User: The target is bacterial small ribosomal subunit protein bS20: MAKSKSAIKRHKQSLKRRTRNRHVRSSVRSAIKEVRSALENRNTEEAGKVLSKAASVISRAGSKGVVHRKTVARKVARLSRAVHKAAPGSA

The starting nanobody is: QVQLVESGGGLVQAGGSLRLSCAASGFTSGIITMYWYRQAPGKEREWVAAIRRRSGETRYADSVKGRFTISRDNAKNTVYLQMNSLKPEDTAVYYCNVDDIDEDFDADEYWGQGTQVTVSA

The two are predicted to dock like this:
């Protein structure tokens, strides 16, 4: 049975999306790990910079459809709260 | 993913001492910081103390500095609050709280059920 040109094109495009999506998810995981590492190392200045980077990476993952819009908001909010709570003088 | 159980609350006279404990269980490897908060009747919940799980570094609210000591035992996944020189204004429900950040699970915040501390004049 021969596959149509349309079926072959759709399959190739599907594989491309899966690979890109895997890279996007990996970037999100790496960004979250950097926030955790900064907080574990008591580097408040670095934690703030890394939080901004993580927010951008997660937001772009949302724009690409890899992370749902509501999940983007939740992930960023929870990371932001963790960084804020770690800051000296939080009360 | 993380369950917290506080204990050690009770009734004590002004000037007295109490030691609170909070045991964490479940997937605790992502816990970054452990906290105590308190909520007095009719007031908003307020932060009391924090300890970083890995480094052991501590922070305190001004109202308790010098009187309260937070500590932890990582082997038992337990955080403690030693409260000395207690005052009636320390009367509150005390809550254990942790920040958990794990790249394979969502970052999240967990709360215990609370333990009542009552300080009589």
């Amino acid at each position: 049975m021969a596959k149509s040109k349309s079926a072959i094109k759709r399959h190739k495009q599907s594989l491309k999306r899966r690979t890109r999506n895997r890279h996007v998810r990996s970037s999100v995981r790496s960004a979250i790990k950097e926030v955790r590492s900064a907080l574990e190392n008591r580097n408040t200045e670095e934690a703030g910079k890394v939080l901004s980077k993580a927010a951008s990476v997660i937001s772009r993952a949302g724009s690409k459809g890899v992370v749902h819009r509501k999940t983007v908001a939740r992930k960023v909010a929870r990371l932001s709260r963790a960084v804020h709570k770690a800051a000296p003088g939080s009360a | 993913q993380v369950q917290l159980v506080e204990s050690g609350g009770g009734l004590v006279q002004a000037g007295g001492s109490l030691r609170l404990s909070c045991a964490a269980s479940g997937f605790t490897s992502g816990i970054i910081t452990m906290y105590w908060y308190r909520q007095a009747p009719g007031k908003e919940r307020e932060w009391v103390a924090a300890i970083r799980r890995r480094s052991g570094e501590t922070r305190y609210a001004d109202s308790v500095k010098g009187r309260f000591t937070i500590s932890r035992d990582n082997a038992k996944n337990t955080v403690y609050l030693q409260m000395n020189s207690l005052k009636p204004e320390d009367t509150a429900v005390y809550y254990c709280n942790v920040d958990d950040i794990d790249e394979d699970f969502d970052a999240d915040e967990y709360w215990g059920q609370g333990t009542q501390v009552t300080v009589s004049a």

Where do they meet, numbering each chain sequentially?

Reply: On a helical, positively charged target surface, where Arg29, Lys33, Arg36, Lys75, Arg78, Arg81 and Lys85 accompany nonpolar Ile32, Leu39 and Leu79. All structures and binding effects here are computed and would need experimental testing.

User: Binder Glu57 forms a salt bridge with target Arg42, and Asp106 with Arg74 and Lys75. What happens with Glu57Ile+Asp106Ser?

Reply: Predicted binding gets much weaker, with no reliable pose. Removing acids that face positive charges probably hurts.

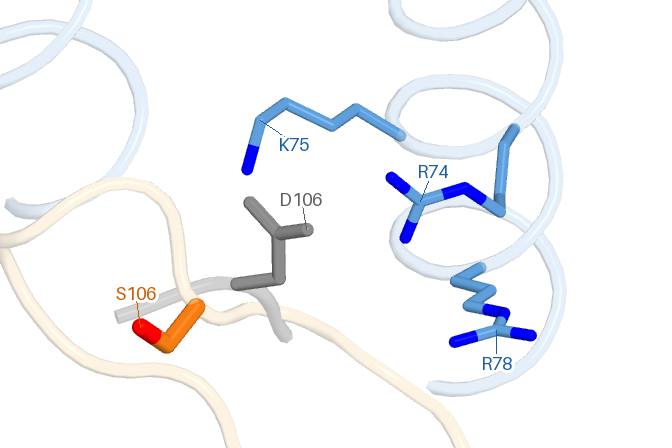
Asp106Ser near Arg74, Lys75 and Arg78, with old side chain gray, new orange and target blue. These views use one predicted model apiece and draw its polar contacts as dashes; only those that persist from model to model count as bonds in the text.

User: Binder Glu103 lies against target Arg29, Ile32 and Lys33 and pairs with Arg36; Asp104 pairs with Arg29. Is Glu103Gln+Asp104Gln better or worse?

Reply: Far worse, the prediction says, and the pose is uncertain. Glutamine stays polar but lacks the complementary charge.

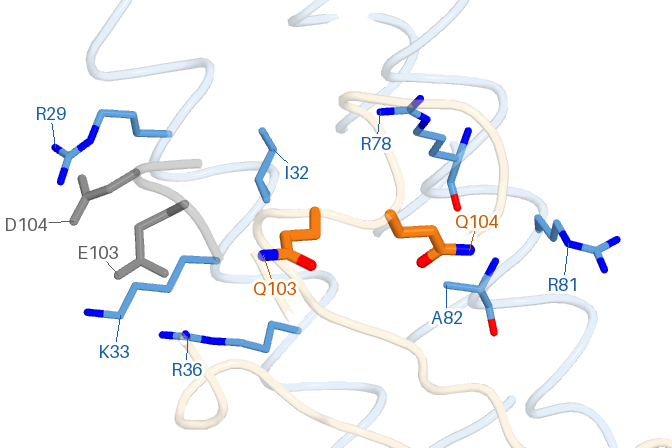
Glu103Gln+Asp104Gln on the earlier pose, near Arg29, Lys33 and Arg36.

User: Binder Ile32 touches target Arg36, Leu39 and Glu40; Tyr35 and Asn97 meet Lys85, and Glu57 meets Arg42. Does Ile32Pro+Tyr35Arg+Glu57Leu+Asn97Asp impair binding?

Reply: Yes, severely in the model, which finds no dependable pose. Proline may distort CDR1, and arginine may repel target Lys85.

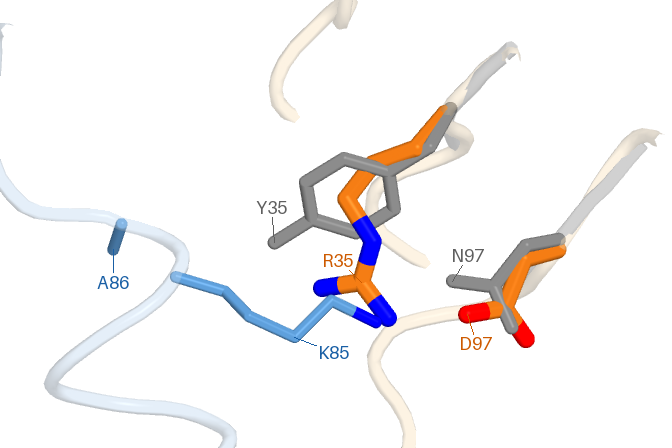
Tyr35Arg and Asn97Asp on the earlier pose, near Lys85.

User: Binder Arg52 hydrogen-bonds to target Leu39's backbone, beside Arg42. Does Ile32Tyr+Tyr35Trp+Arg52Leu+Asp104Tyr, which also changes the contacts with target Arg36, Lys85 and Arg29, help?

Reply: No, it is predicted to bind far worse, with unclear placement. The larger rings may crowd the interface.

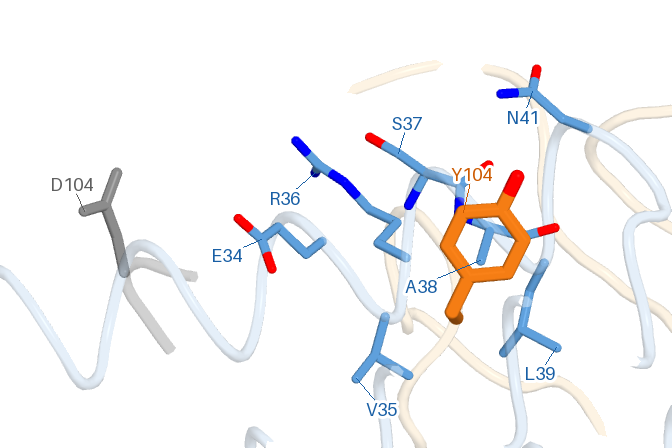
Asp104Tyr on the earlier pose, with Arg36 and Leu39.

User: Binder Gly30 has no steady partner, Asp99 pairs with target Lys85, Ala107 touches Leu79, and Asp108 pairs with Arg78. Claim: Gly30Ser+Asp99Leu+Ala107Phe+Asp108Glu beats the parent sequence. Agree?

Reply: Disagree; modelled binding is worse and the pose doubtful. Losing Asp99's charge could contribute.

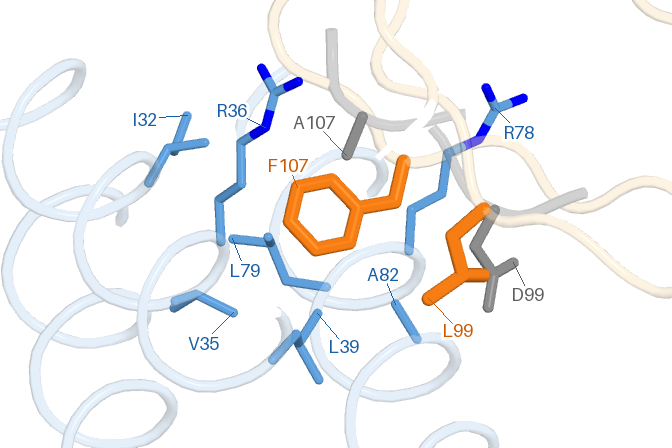
Ala107Phe and Asp99Leu near Leu39, Leu79 and Ala82.

User: Does binding survive Glu57Tyr+Ala107Leu, at the contacts with target Arg42 and Leu79?

Reply: Not intact; it is predicted to weaken. Without a trustworthy pose, neither mutation can be singled out.

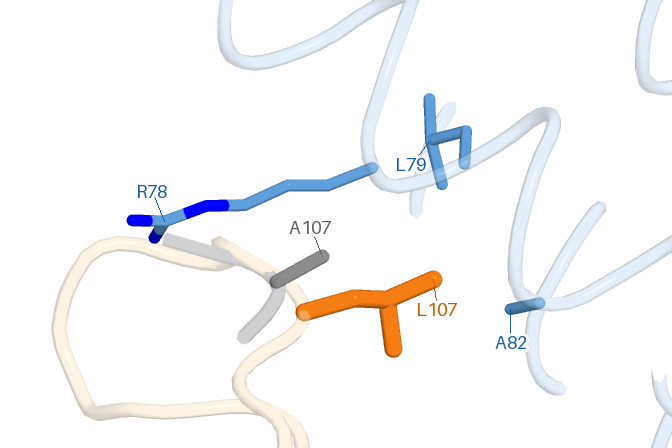
Ala107Leu near Arg78, Leu79 and Ala82.

User: Binder Tyr35 rests on target Lys85, and Asp106 pairs with Arg74 and Lys75. What does Tyr35Asp+Asp106Asn do?

Reply: Computed binding drops sharply, and no pose is convincing. Aspartate probably cannot replace the ring's packing, whatever its charge.

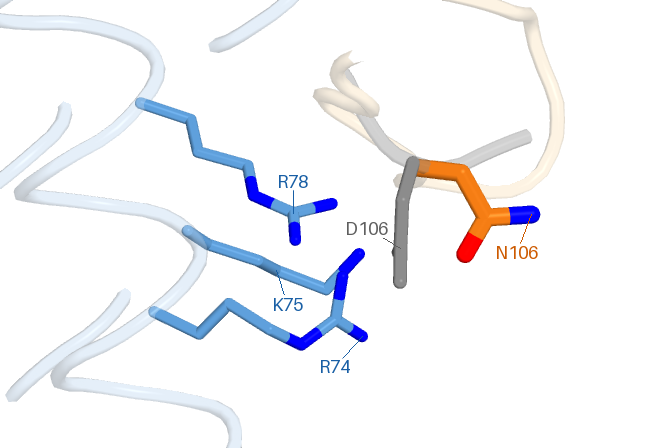
Asp106Asn near Arg74, Lys75 and Arg78.

User: Binder Ile32 and Arg54 meet target Glu40, Asp99 meets Lys85, and Asp102 grazes Ile32 and Arg36. Is Ile32Trp+Arg54His+Asp99Leu+Asp102Tyr better or worse?

Reply: Much worse by prediction, with the pose unresolved. It probably sacrifices salt bridges while adding bulk.

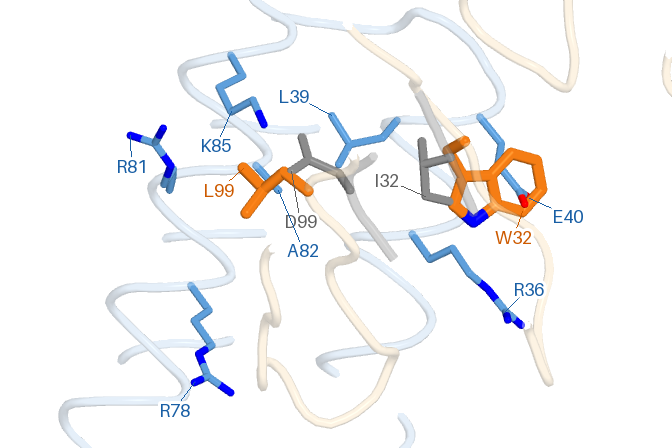
Asp99Leu and Ile32Trp on the earlier pose, near Arg36, Glu40 and Lys85.

User: Binder Thr33 and Phe105 lack steady partners, Asp106 pairs with target Arg74 and Lys75, and Ala107 touches Leu79. Does Thr33Tyr+Phe105Leu+Asp106Asn+Ala107Val impair binding?

Reply: No, predicted binding improves greatly, and this becomes the parent sequence. Binder Leu105 nestles among target Val28, Ile32, Ile58, Val67 and Lys75, making a backbone hydrogen bond to Lys75. Val107 covers target Arg78 and Leu79, with a backbone bond to Arg78. Tyr33 reaches target Leu39 and Ala86, while Asn106 only brushes Lys75. Burying nonpolar surface plausibly outweighs the lost salt bridges, though the mutations share the credit.

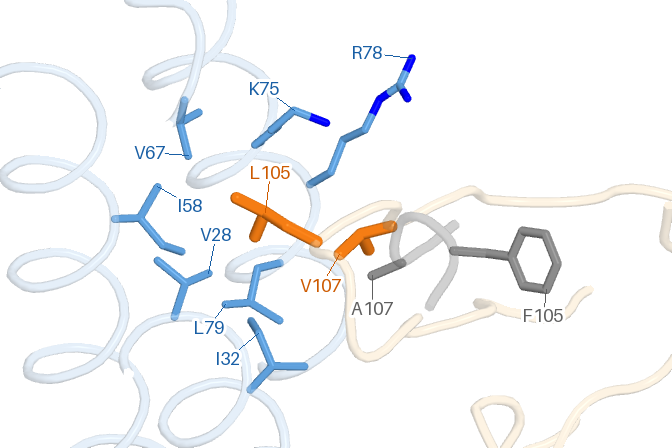
Phe105Leu and Ala107Val near Val28, Ile58, Val67 and Leu79, with the old binder on the new pose.

User: Binder Ser29 now hydrogen-bonds to target Arg36, and Asp104 pairs with Arg29. Does Ser29Glu+Asp104Gln bind better?

Reply: No, predicted binding stays about the same, so the parent sequence stands. Glu29 hardly reaches target Arg36, and Gln104 has no steady partner. Those contacts seem dispensable here.

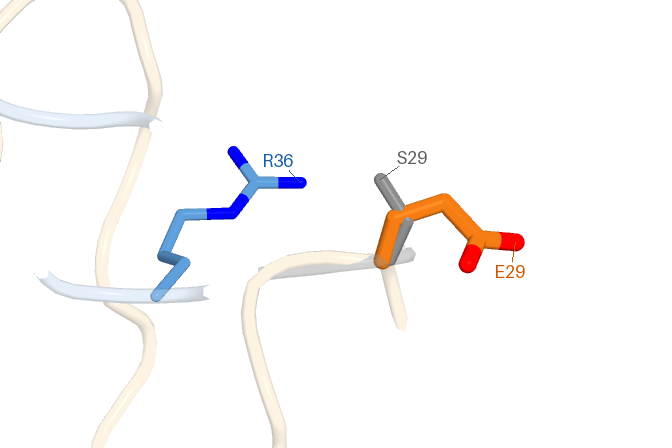
Ser29Glu beside Arg36.

User: Binder Ile32 touches target Arg36, Leu39 and Glu40; Arg59 bonds to the Lys85 and Ala86 backbone and touches Pro88. Claim: Ile32Asn+Arg59Trp is an improvement. Agree?

Reply: Disagree; it is expected to bind far worse. Asn32 trades its packing for a hydrogen bond to target Glu40, and Trp59 merely skims Pro88. Arginine probably suits the exposed backbone oxygens at this helix end better.

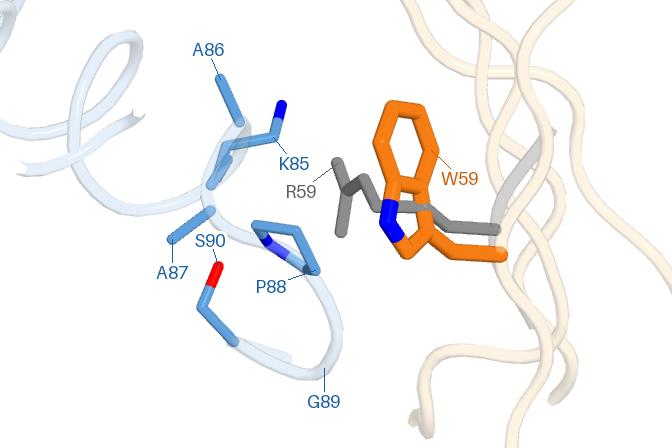
Arg59Trp near Lys85, Ala86 and Pro88.

User: Binder Arg52 bonds to target Glu40's backbone and touches Arg42; Val107 covers Arg78 and Leu79. Does binding survive Arg52Asn+Val107Ile?

Reply: Yes, and the prediction improves, making this the parent sequence. Asn52 bonds to target Leu39's backbone, Ile107 keeps valine's contacts, and binder Glu103 gains a salt bridge with target Lys33. Less repulsion from target Arg42 and fuller packing at 107 could both help.

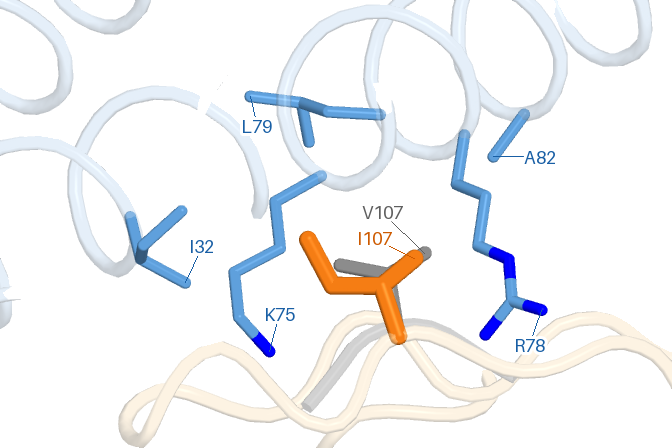
Val107Ile near Ile32, Arg78 and Leu79.

User: Binder Ser29 bonds to target Arg36, and Glu109 pairs with Arg81 and Lys85. What happens with Ser29Ile+Glu109Ser?

Reply: Modelled binding falls steeply, leaving no reliable pose. An earlier variant tolerates replacing Ser29, so Glu109's lost charge is the likelier cause.

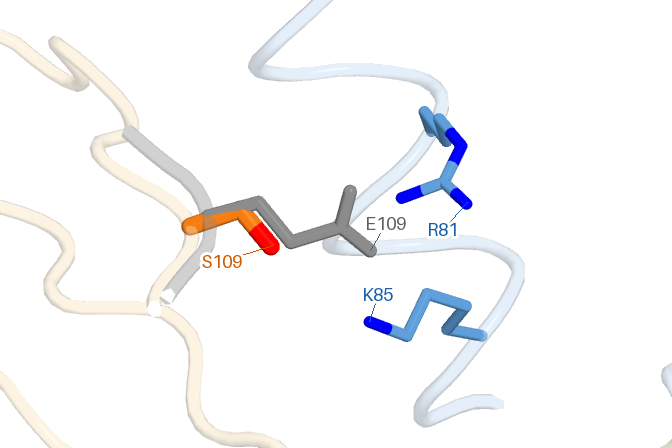
Glu109Ser on the earlier pose, near Arg81 and Lys85.

User: Binder Ile32 touches target Arg36, Leu39 and Glu40, and Ile107 covers Arg78 and Leu79. Is Ile32Leu+Ile107Tyr better or worse?

Reply: Far worse, according to the model. Leu32 keeps the same partners, but Tyr107 leaves target Leu79 for Ala82, and binder Tyr35 loses its bond to target Ala86's backbone. The polar-tipped ring may fit poorly.

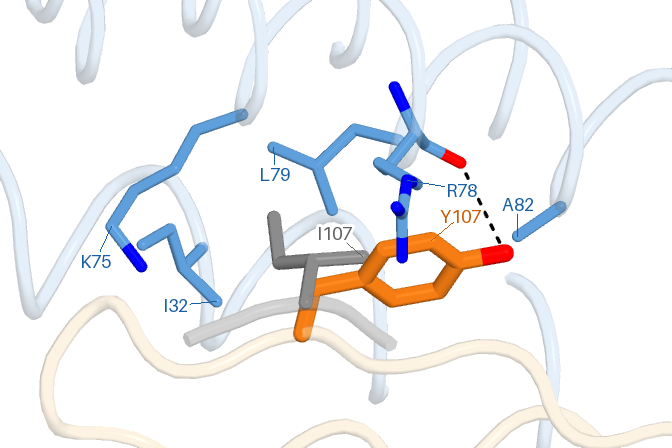
Ile107Tyr near Arg78, Leu79 and Ala82.

User: Binder Asn97 hydrogen-bonds to target Lys85. Does Asn97Ser+Ile107Phe, which also changes the Arg78 and Leu79 contact, impair binding?

Reply: No, predicted binding is roughly level, and the parent sequence stays. Ser97 loses its contact, while Phe107 touches target Ile32, Lys75, Arg78 and Leu79 without the backbone bond. Broader packing may offset the losses.

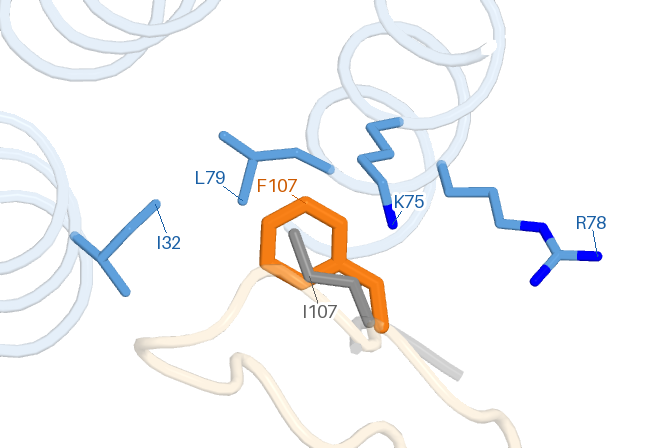
Ile107Phe near Ile32, Lys75, Arg78 and Leu79.

User: Binder Ile101 touches target Ala82 and makes a backbone bond to Arg36; Ile107 makes one to Arg78. Does Ile101Val+Ile107Leu bind better?

Reply: No, computed binding is worse. Val101 only rests against target Arg36. Leu107 packs much like phenylalanine and makes a backbone bond to target Arg81, so shortening 101 may be the cost.

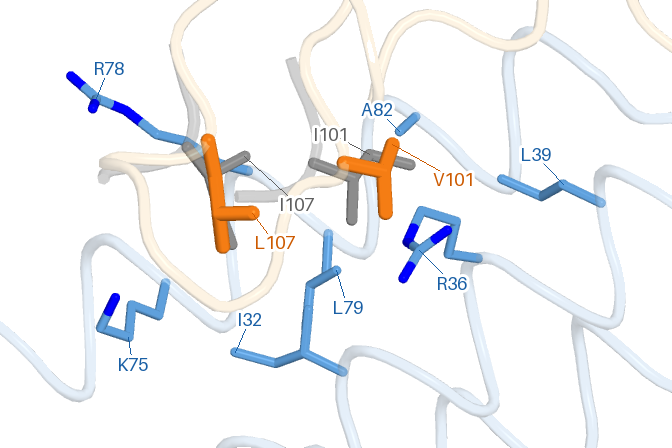
Ile107Leu and Ile101Val near Arg36, Leu79 and Ala82.

User: Binder Arg59 and Asn97 bond to target Lys85, Glu103 pairs with Lys33, and Asp104 with Arg29. Claim: Arg59Met+Asn97Asp+Glu103Val+Asp104Glu binds better. Agree?

Reply: Disagree; the prediction is far worse, with no settled pose. Methionine cannot make Arg59's hydrogen bonds, nor valine Glu103's salt bridge, which may explain it.

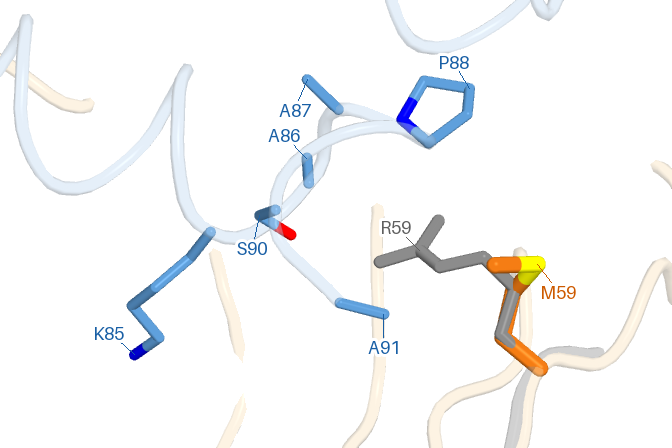
Arg59Met on the earlier pose, near Lys85, Ala86 and Pro88.

User: Binder Tyr33 touches target Ala86, and Ile107 covers Arg78 and Leu79. Does binding survive Tyr33Ile+Ile107Val?

Reply: Not fully; it weakens in the model. Both positions keep their partners, so their contacts don't explain it, though binder Glu103 loses its hold on target Arg29, Ile32 and Lys33.

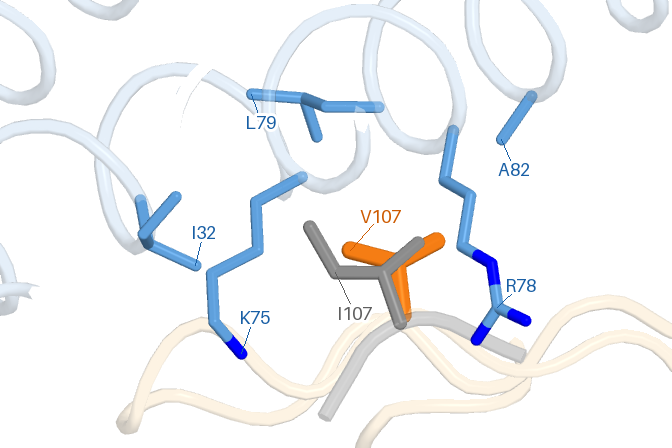
Ile107Val near Arg78, Leu79 and Ala82.

User: Binder Tyr35 meets target Lys85 and Ala86, Ser55 grazes Arg42, Glu57 touches it, and Leu105 fills the hydrophobic patch. What happens with Tyr35Phe+Ser55Asn+Glu57Leu+Leu105Pro?

Reply: Predicted binding gets much weaker, and the pose is uncertain. Proline likely spoils Leu105's packing and backbone bond, while phenylalanine lacks Tyr35's hydroxyl.

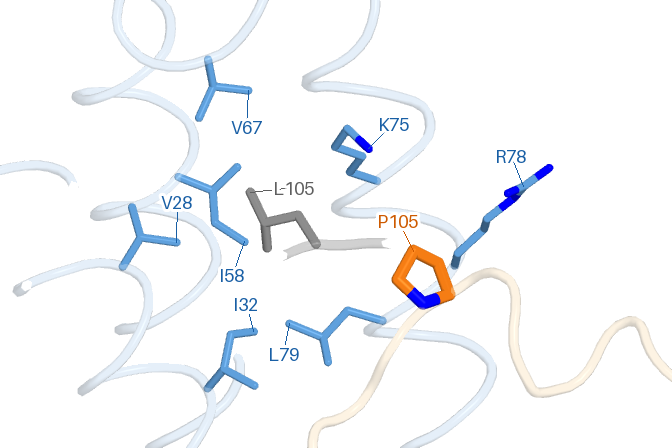
Leu105Pro on the earlier pose, near Val28, Ile58, Val67 and Lys75.

User: Which design is best, and what does this target want?

Reply: The best carries Thr33Tyr+Arg52Asn+Phe105Leu+Asp106Asn+Ala107Ile and is predicted to bind far better than the start: QVQLVESGGGLVQAGGSLRLSCAASGFTSGIIYMYWYRQAPGKEREWVAAINRRSGETRYADSVKGRFTISRDNAKNTVYLQMNSLKPEDTAVYYCNVDDIDEDLNIDEYWGQGTQVTVSA

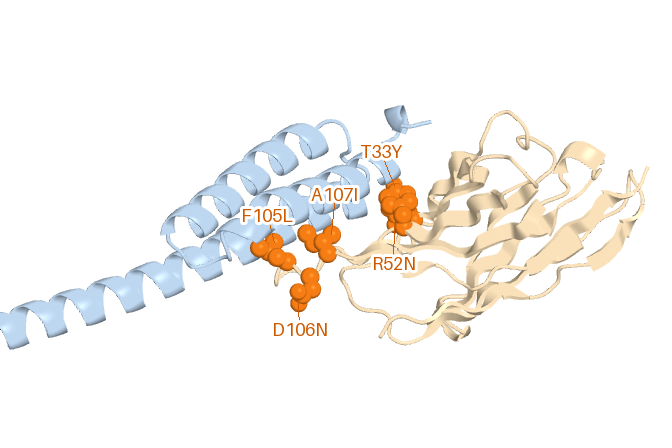
The final complex, target pale blue and binder pale orange, with changed side chains as orange spheres.

The predictions favor a hydrophobic CDR3 anchor surrounded by acids. Binder Leu105 fills the patch around target Val28, Ile58 and Val67, Ile107 covers Leu79, and Ile101 meets Ala82. Binder Asp99, Glu103, Asp108 and Glu109 pair with target Lys85, Lys33, Arg78 and Arg81, while the charges at 104 and 106 appear more expendable.

Outside CDR3, they favor binder Ile32 against target Leu39, tyrosines at 33 and 35 by Ala86, neutral Asn52 near Arg42, and Arg59 at the helix end. They argue against stripping the anchor's supporting acids, putting proline or tyrosine at 105 or 107 respectively, or replacing binder Ile32, Tyr35, Glu57 or Arg59. Every variant combines mutations, so each individual preference remains an inference.